Side-chain changes in a minibinder against an Actinomycetes DUF5615 protein

The target was a DUF5615 domain-containing protein from Actinomycetes: MRFLVDSMLPPRVAELLEAGGHDATTPARLGAHNLPDDVIVQLAAAEGRVIVTENASDFSAVSACPVLFVLKSWWAAESLSAGLAAALDRWAKVNSDPGAWPHWMPSKLR

The starting design was a 65-residue minibinder: GSFPPKTKRERLEVYQKMYKELAEEFKELNENLSEEEKKFFKVVAKALKEEIKKLEKELEEEEEQ

Predicted starting complex, target first:
Amino acid sequence: MRFLVDSMLPPRVAELLEAGGHDATTPARLGAHNLPDDVIVQLAAAEGRVIVTENASDFSAVSACPVLFVLKSWWAAESLSAGLAAALDRWAKVNSDPGAWPHWMPSKLR
Amino acid sequence: GSFPPKTKRERLEVYQKMYKELAEEFKELNENLSEEEKKFFKVVAKALKEEIKKLEKELEEEEEQ
């Protein structure tokens, strides 16, 4: 699956997703680290990416691409990157063609 | 994967279904949620309700034309 991992999440998540056979990136890798959220959304939509973010307040009205909401606090700090990457891999397997609307990580996939 | 376009009617039906599913998951988890998780649920639910209201209004206006 193609992901855009939000800047507030560890960039190691994107590395682990790539190691697992996904196409994952970050705003920093796209040269977009300081760009507004609407530009980030346009880039994700143009590249067919699911945005992964904690920021439901800023991304909940997005309709141009899928957005997947997560909380870092669902994992211990030392296992956050691996735990989130594994959960995203599981989510991709059960959501192979997600719609361009808000999603949330189900507790059973965490 | 591709992101198939949806009509306003289809998007409304999806958002209504998502709202029901979110409410059911919240009910099943109930008192086992942290305060951060409760806030997260409330923010997502509010956003879904606001989008549902917006789509309902837009569809009503189109039907009145």

All structures and outcomes below were predicted by computer, and none was measured in an experiment.

In round 1, the binder changes Y15→H + M18→L + E25→A were expected to hurt. All three sat on the first helix, where Y15 and M18 had rested against target W101 and P102, M18 had also reached W104, and E25 had hydrogen-bonded to target W104 and the S107 backbone. Alanine cannot make those side-chain bonds, but the variant could not be placed reliably on the target, and no single change could be blamed.

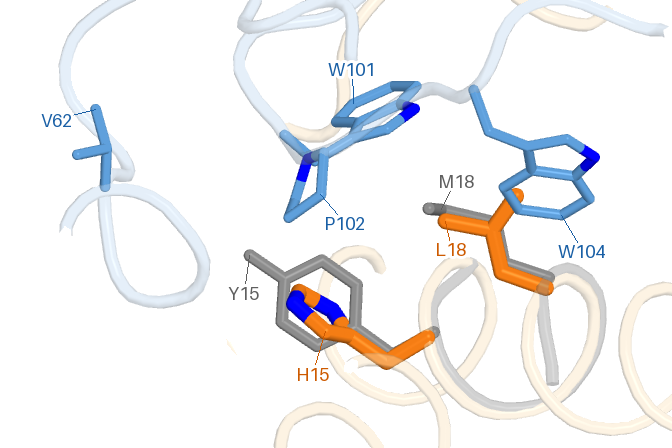
Y15→H and M18→L, overlaid on the earlier pose near target W101, P102 and W104, with old side chains gray, new ones orange and target residues blue. In every panel, a dashed line is a polar contact in that particular model; the text follows the consensus of the predictions, so the two can differ.

Round 2 tried R11→Q + L22→I + F40→Y, which was also expected to hurt. Binder R11 had bonded to the backbone of target A100, L22 had touched target W104, and F40, on the second helix, had lain against target F69, L71 and W104. Adding a hydroxyl among those nonpolar groups may have been costly, though there was no dependable model of the complex to show it.

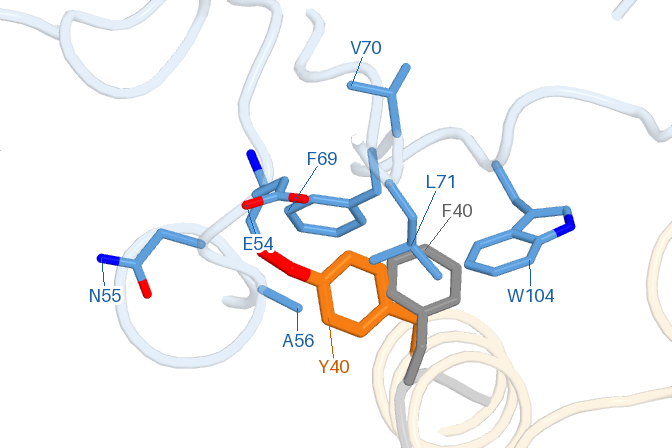
F40→Y among target A56, F69, L71 and W104.

G1→L + E21→Q + E25→R, in round 3, was predicted to hurt. The binder's G1 had only grazed the target, whereas E21 and E25 had both engaged target W104. The new arrangement was uncertain, but removing two negative charges and adding a positive one near target K108 and R110 was plausibly unfavorable.

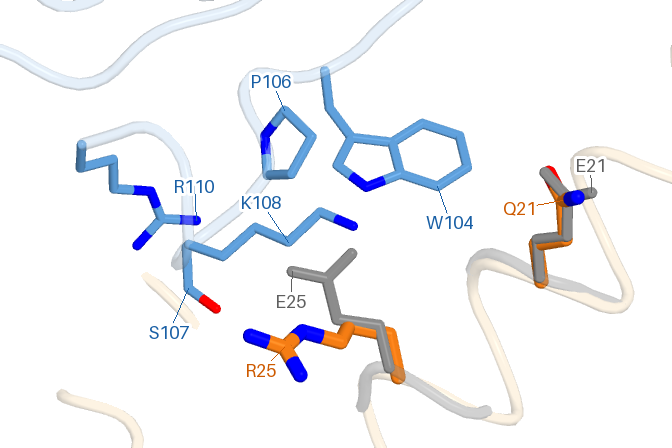
E25→R and E21→Q, overlaid on the earlier pose near target W104, S107, K108 and R110.

Round 4 paired V14→A + E25→D and was expected to make little difference. Alanine still touched target W101, and the shorter aspartate kept the bonds to target W104 and the S107 backbone while adding another to S107. Elsewhere, binder M18 traded target W101 for H103, and binder E36 lost its bond to target S73. Gains and losses may have cancelled, and neither change was kept.

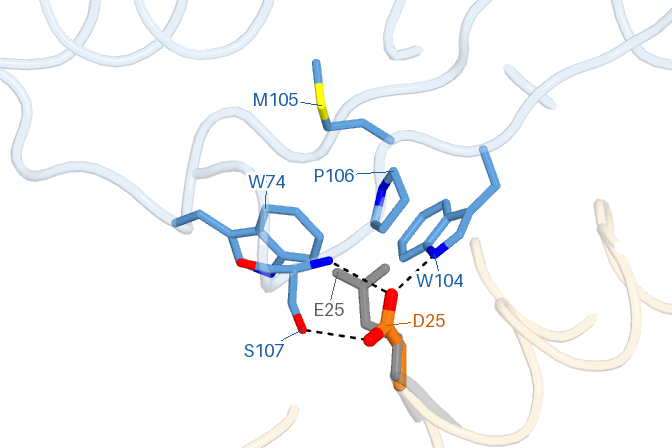
E25→D beside target W74, W104 and S107, with the old binder overlaid on the new pose.

For round 5, S2→Y + L29→T was expected to hurt. Binder S2, in the opening loop, had only brushed target D97 and P98, and L29 had scarcely reached target S107. Such light contacts did not explain the result, and the variant had no trustworthy placement.

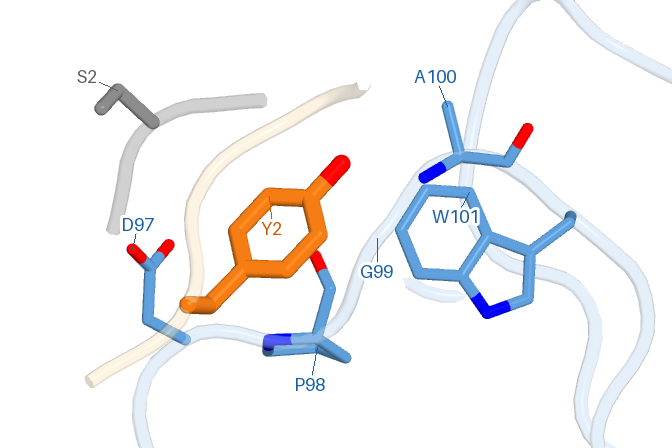
S2→Y, overlaid on the earlier pose near target D97, P98 and W101.

Round 6 brought Y15→V + L29→F + A47→I, which was expected to help greatly. On the binder's second helix, A47 had touched only target S60, but isoleucine also reached A56, F69 and P102. Binder V15 retained contact with target W101, and F29 still only skimmed target S107. Better filling of a largely nonpolar patch by I47 was the most visible explanation, although the three changes were not separated. All were carried forward as the working design.

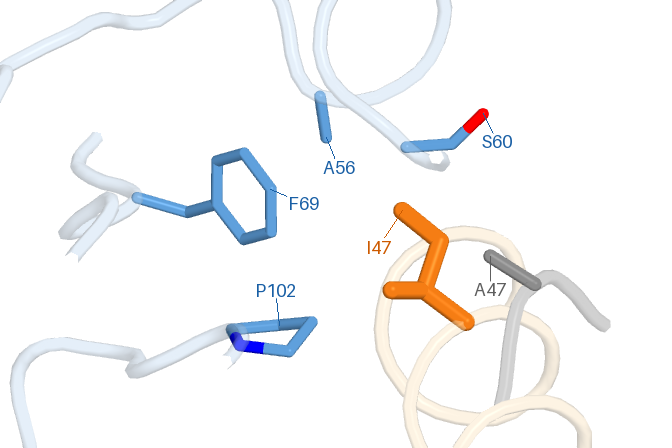
A47→I among target A56, S60, F69 and P102.

F3→T, alone in round 7, was expected to be neutral. Either side chain in this binder loop made only glancing contact with target D97, suggesting that the aromatic ring contributed little at this stage. The working design kept F3.

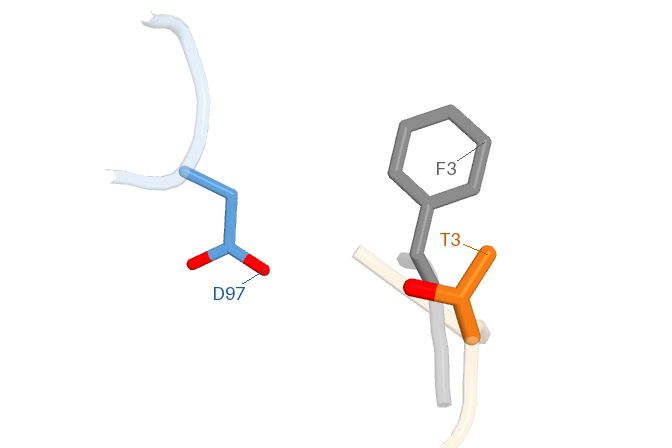
F3→T near target D97.

In round 8, M18→L + E36→Q + F41→R was expected to hurt badly. Binder M18 had lain against target H103, E36 had bonded to target S73, and F41 had leaned on target W104. Glutamine removed a negative charge close to target E54, but any benefit was evidently outweighed. Putting a charged arginine beside the tryptophan was one possible cause, unconfirmed because the complex could not be modelled with confidence.

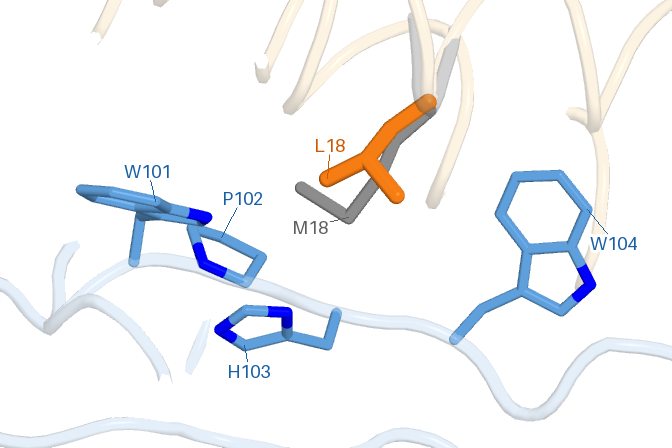
M18→L beside target W101, P102, H103 and W104.

Round 9, F3→H + E25→K + I47→W, was likewise predicted to hurt severely. In the working design, E25 had bonded to target S107 and formed a salt bridge with R110, an attraction that lysine would turn into repulsion. Tryptophan may also have been too large for the space that I47 occupied between target A56, S60, F69 and P102. No reliable structure emerged to distinguish these explanations.

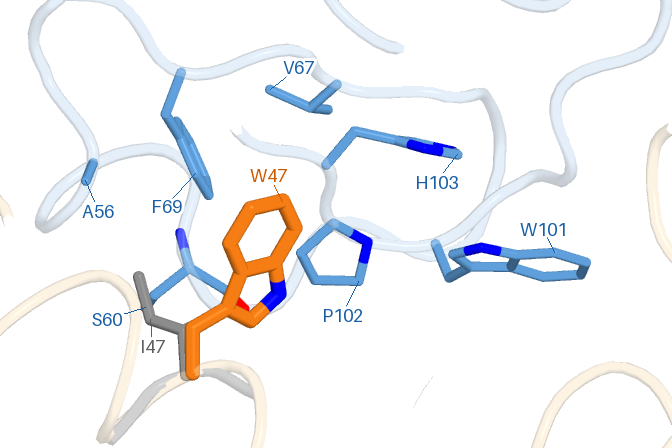
I47→W, overlaid on the earlier pose among target A56, S60, F69 and P102.

The pair E25→D + E37→Y in round 10 was expected to hurt a great deal. Binder E37 had lain against target L71 and W74 and hydrogen-bonded to W74, while E25 had engaged target W104, S107 and R110. The variant's position was unresolved. Since aspartate had been tolerated in round 4, suspicion fell more on the bulky, uncharged tyrosine.

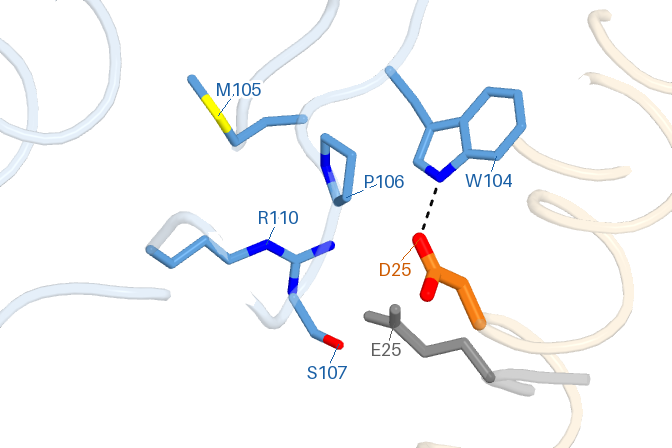
E25→D near target W104, S107 and R110.

Round 11 made the single change E37→L, and it was expected to hurt sharply. Leucine could in principle cover target L71, but it has no carboxylate to accept a hydrogen bond from the ring NH of target W74. Although the variant lacked a credible pose, the result suggested that this binder position needed polar chemistry as well as bulk.

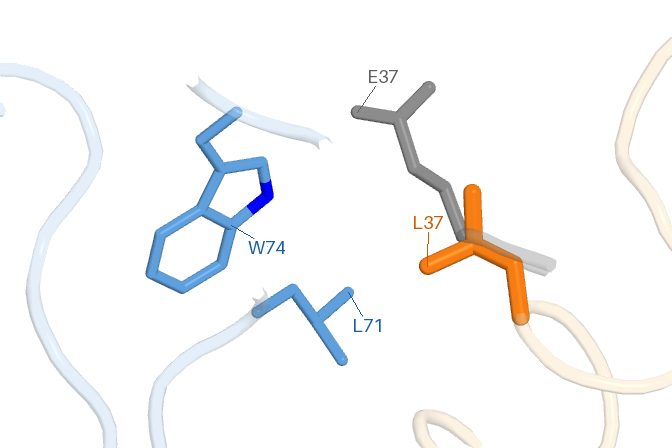
E37→L beside target L71 and W74.

I47→Q, in round 12, was also expected to hurt greatly. Glutamine is near isoleucine in size, but it brought a polar amide to a binder position facing target A56, F69 and P102. Burying an amide without bonding partners is costly, which may be why no convincing complex was predicted. This supported a nonpolar role for I47.

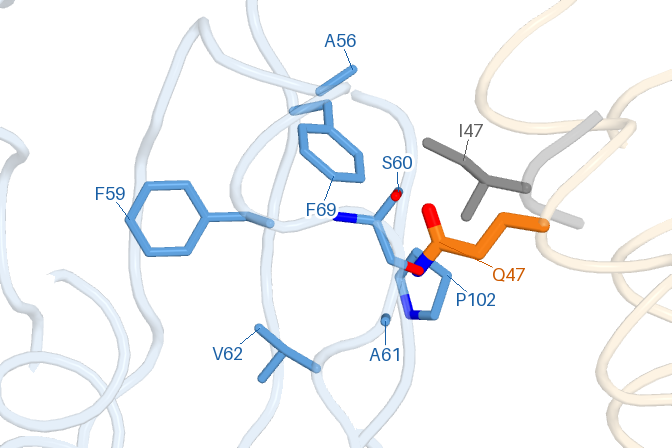
I47→Q among target A56, S60, F69 and P102.

Round 13 combined M18→S + L22→M + K54→M and was expected to hurt. The small serine gave up binder M18's contact with target H103 and hardly reached W104. Binder M22 still met target W104, and binder position 54 had no consistent contact before or after. Binder E21 gained a salt bridge to target K108, but E25 lost its own to target R110, and F40 left target F69. Thinner nonpolar packing was a reasonable, though unproven, cause.

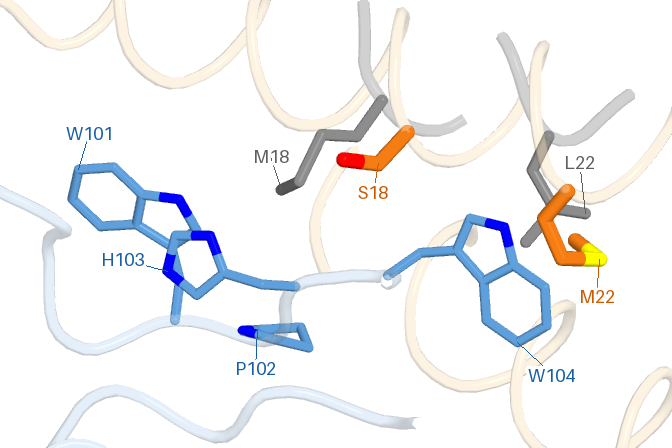
M18→S and L22→M near target H103 and W104.

In round 14, V44→L was predicted to hurt markedly. Leucine touched the same target residues as valine, F69 and W104, but other contacts shifted. Binder I47 lost target F69, V15 lost target W101, and M18 moved from target H103 to W101. The larger, differently branched side chain probably disturbed the seating of both helices, showing how a chemically conservative change can matter in a tight interface.

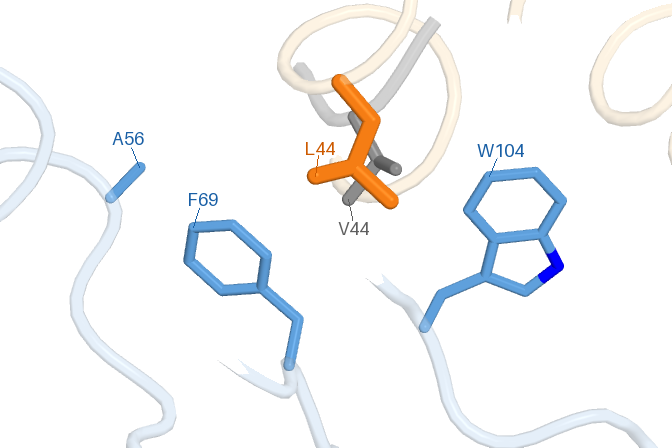
V44→L among target A56, F69 and W104.

Round 15 tested E25→D by itself, and this was expected to help substantially. Aspartate surrendered the salt bridge to target R110 but kept the bonds to S107, added one to W104 and came against W74. The binder's P4 and P5 also settled on target D97 and W101, respectively. The shorter acid seemed to fit this site more closely, and it entered the working design. In hindsight, E37→Y was the likely source of harm in round 10, while in round 4 either V14→A or the different background may have hidden a benefit.

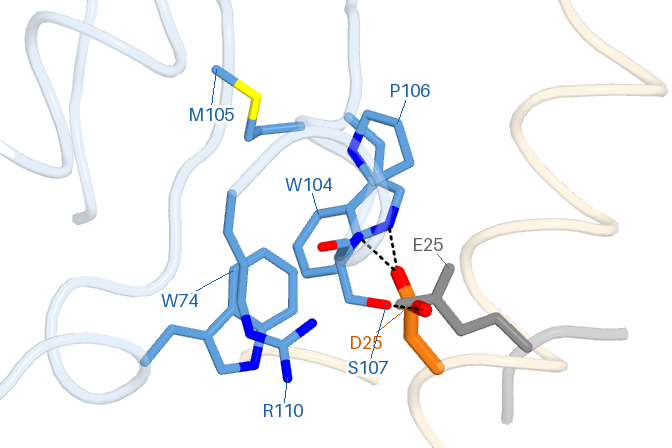
E25→D among target W74, W104, S107 and R110.

With P4→L + F29→L, round 16 was expected to hurt considerably. Binder P4 had rested on target D97, whereas L4 found no lasting contact, and neighboring P5 came away from target W101. Binder F29 had by now spread across target W74, S107 and R110, of which leucine reached only W74. Losing proline's rigidity, the broad aromatic ring or both could have accounted for the result.

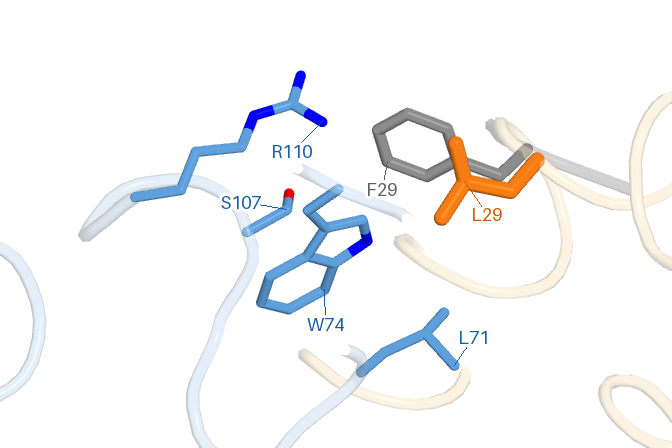
F29→L near target W74, S107 and R110.

Round 17 introduced E50→R + E51→Y, which was expected to help. Binder E50 had made no stable contact, but the longer arginine donated a hydrogen bond to the backbone of target S60. Tyrosine met target W101 and P102 just as glutamate had, and its ring was presumably a better partner for their nonpolar faces. The share of each change was unknown, and both joined the working design.

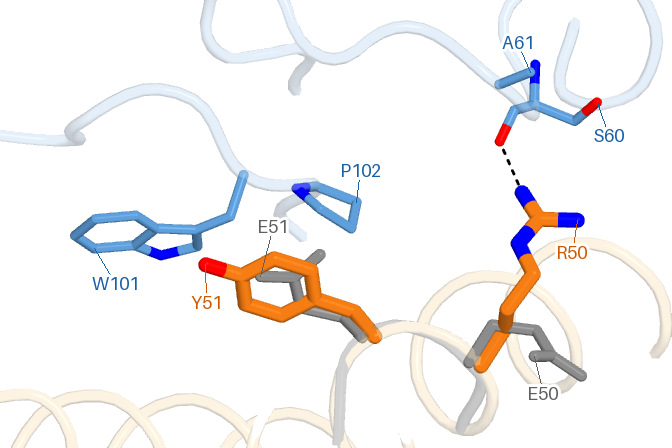
E51→Y and E50→R beside target S60, W101 and P102.

R11→V, in round 18, was expected neither to help nor to hurt. Valine preserved the contact with target W101, and binder V15 regained its own contact there. Position 11 apparently needed no positive charge in this design, but the change was not adopted.

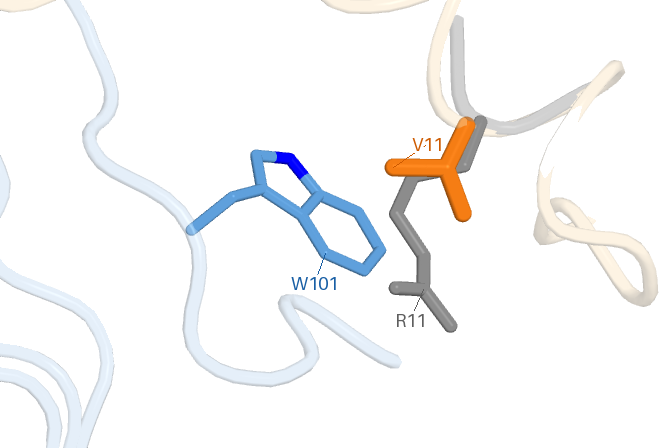
R11→V beside target W101.

The best design overall was that of round 17, carrying Y15→V + E25→D + L29→F + A47→I + E50→R + E51→Y. Its interface was modelled with confidence, and it was predicted to be far better than the start.

Its sequence was: GSFPPKTKRERLEVVQKMYKELAEDFKEFNENLSEEEKKFFKVVAKILKRYIKKLEKELEEEEEQ

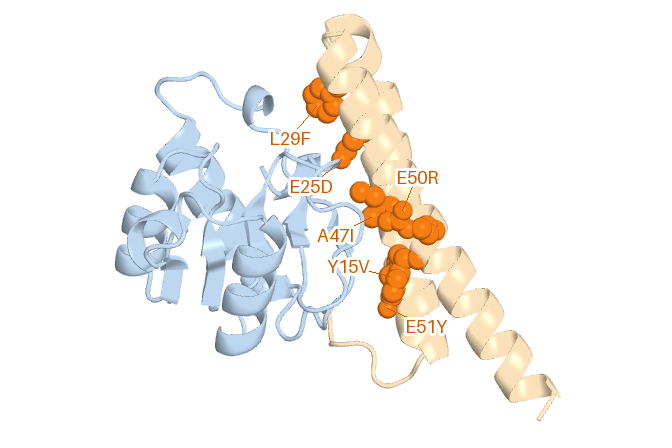
The whole final complex, with the target pale blue, the binder pale orange and side chains that differ from the start shown as orange spheres.

Taken together, the predictions favored closely sized nonpolar side chains on the binder's second helix, with F40, F41, V44 and I47 covering target A56, F69, L71, P102 and W104. Leucine at 44 and glutamine at 47 were each strongly disfavored alone, while tyrosine at 40, arginine at 41 and tryptophan at 47 appeared only in unfavorable combinations. On the first helix, M18 and L22 completed the packing around target W104, and every set that replaced either was expected to hurt.

Around that core, the predictions favored a short acid at binder position 25, bonding to target W104 and S107, and glutamate rather than a nonpolar or aromatic residue at 37, beside target S73 and W74. Sets that removed or reversed the charge at 25 fared poorly. Aromatic rings at binder positions 29 and 51 and arginine at 50 were favored too, though only on the evidence of combined changes. Binder positions 3 and 11 each accepted a smaller residue and appeared to offer the most freedom.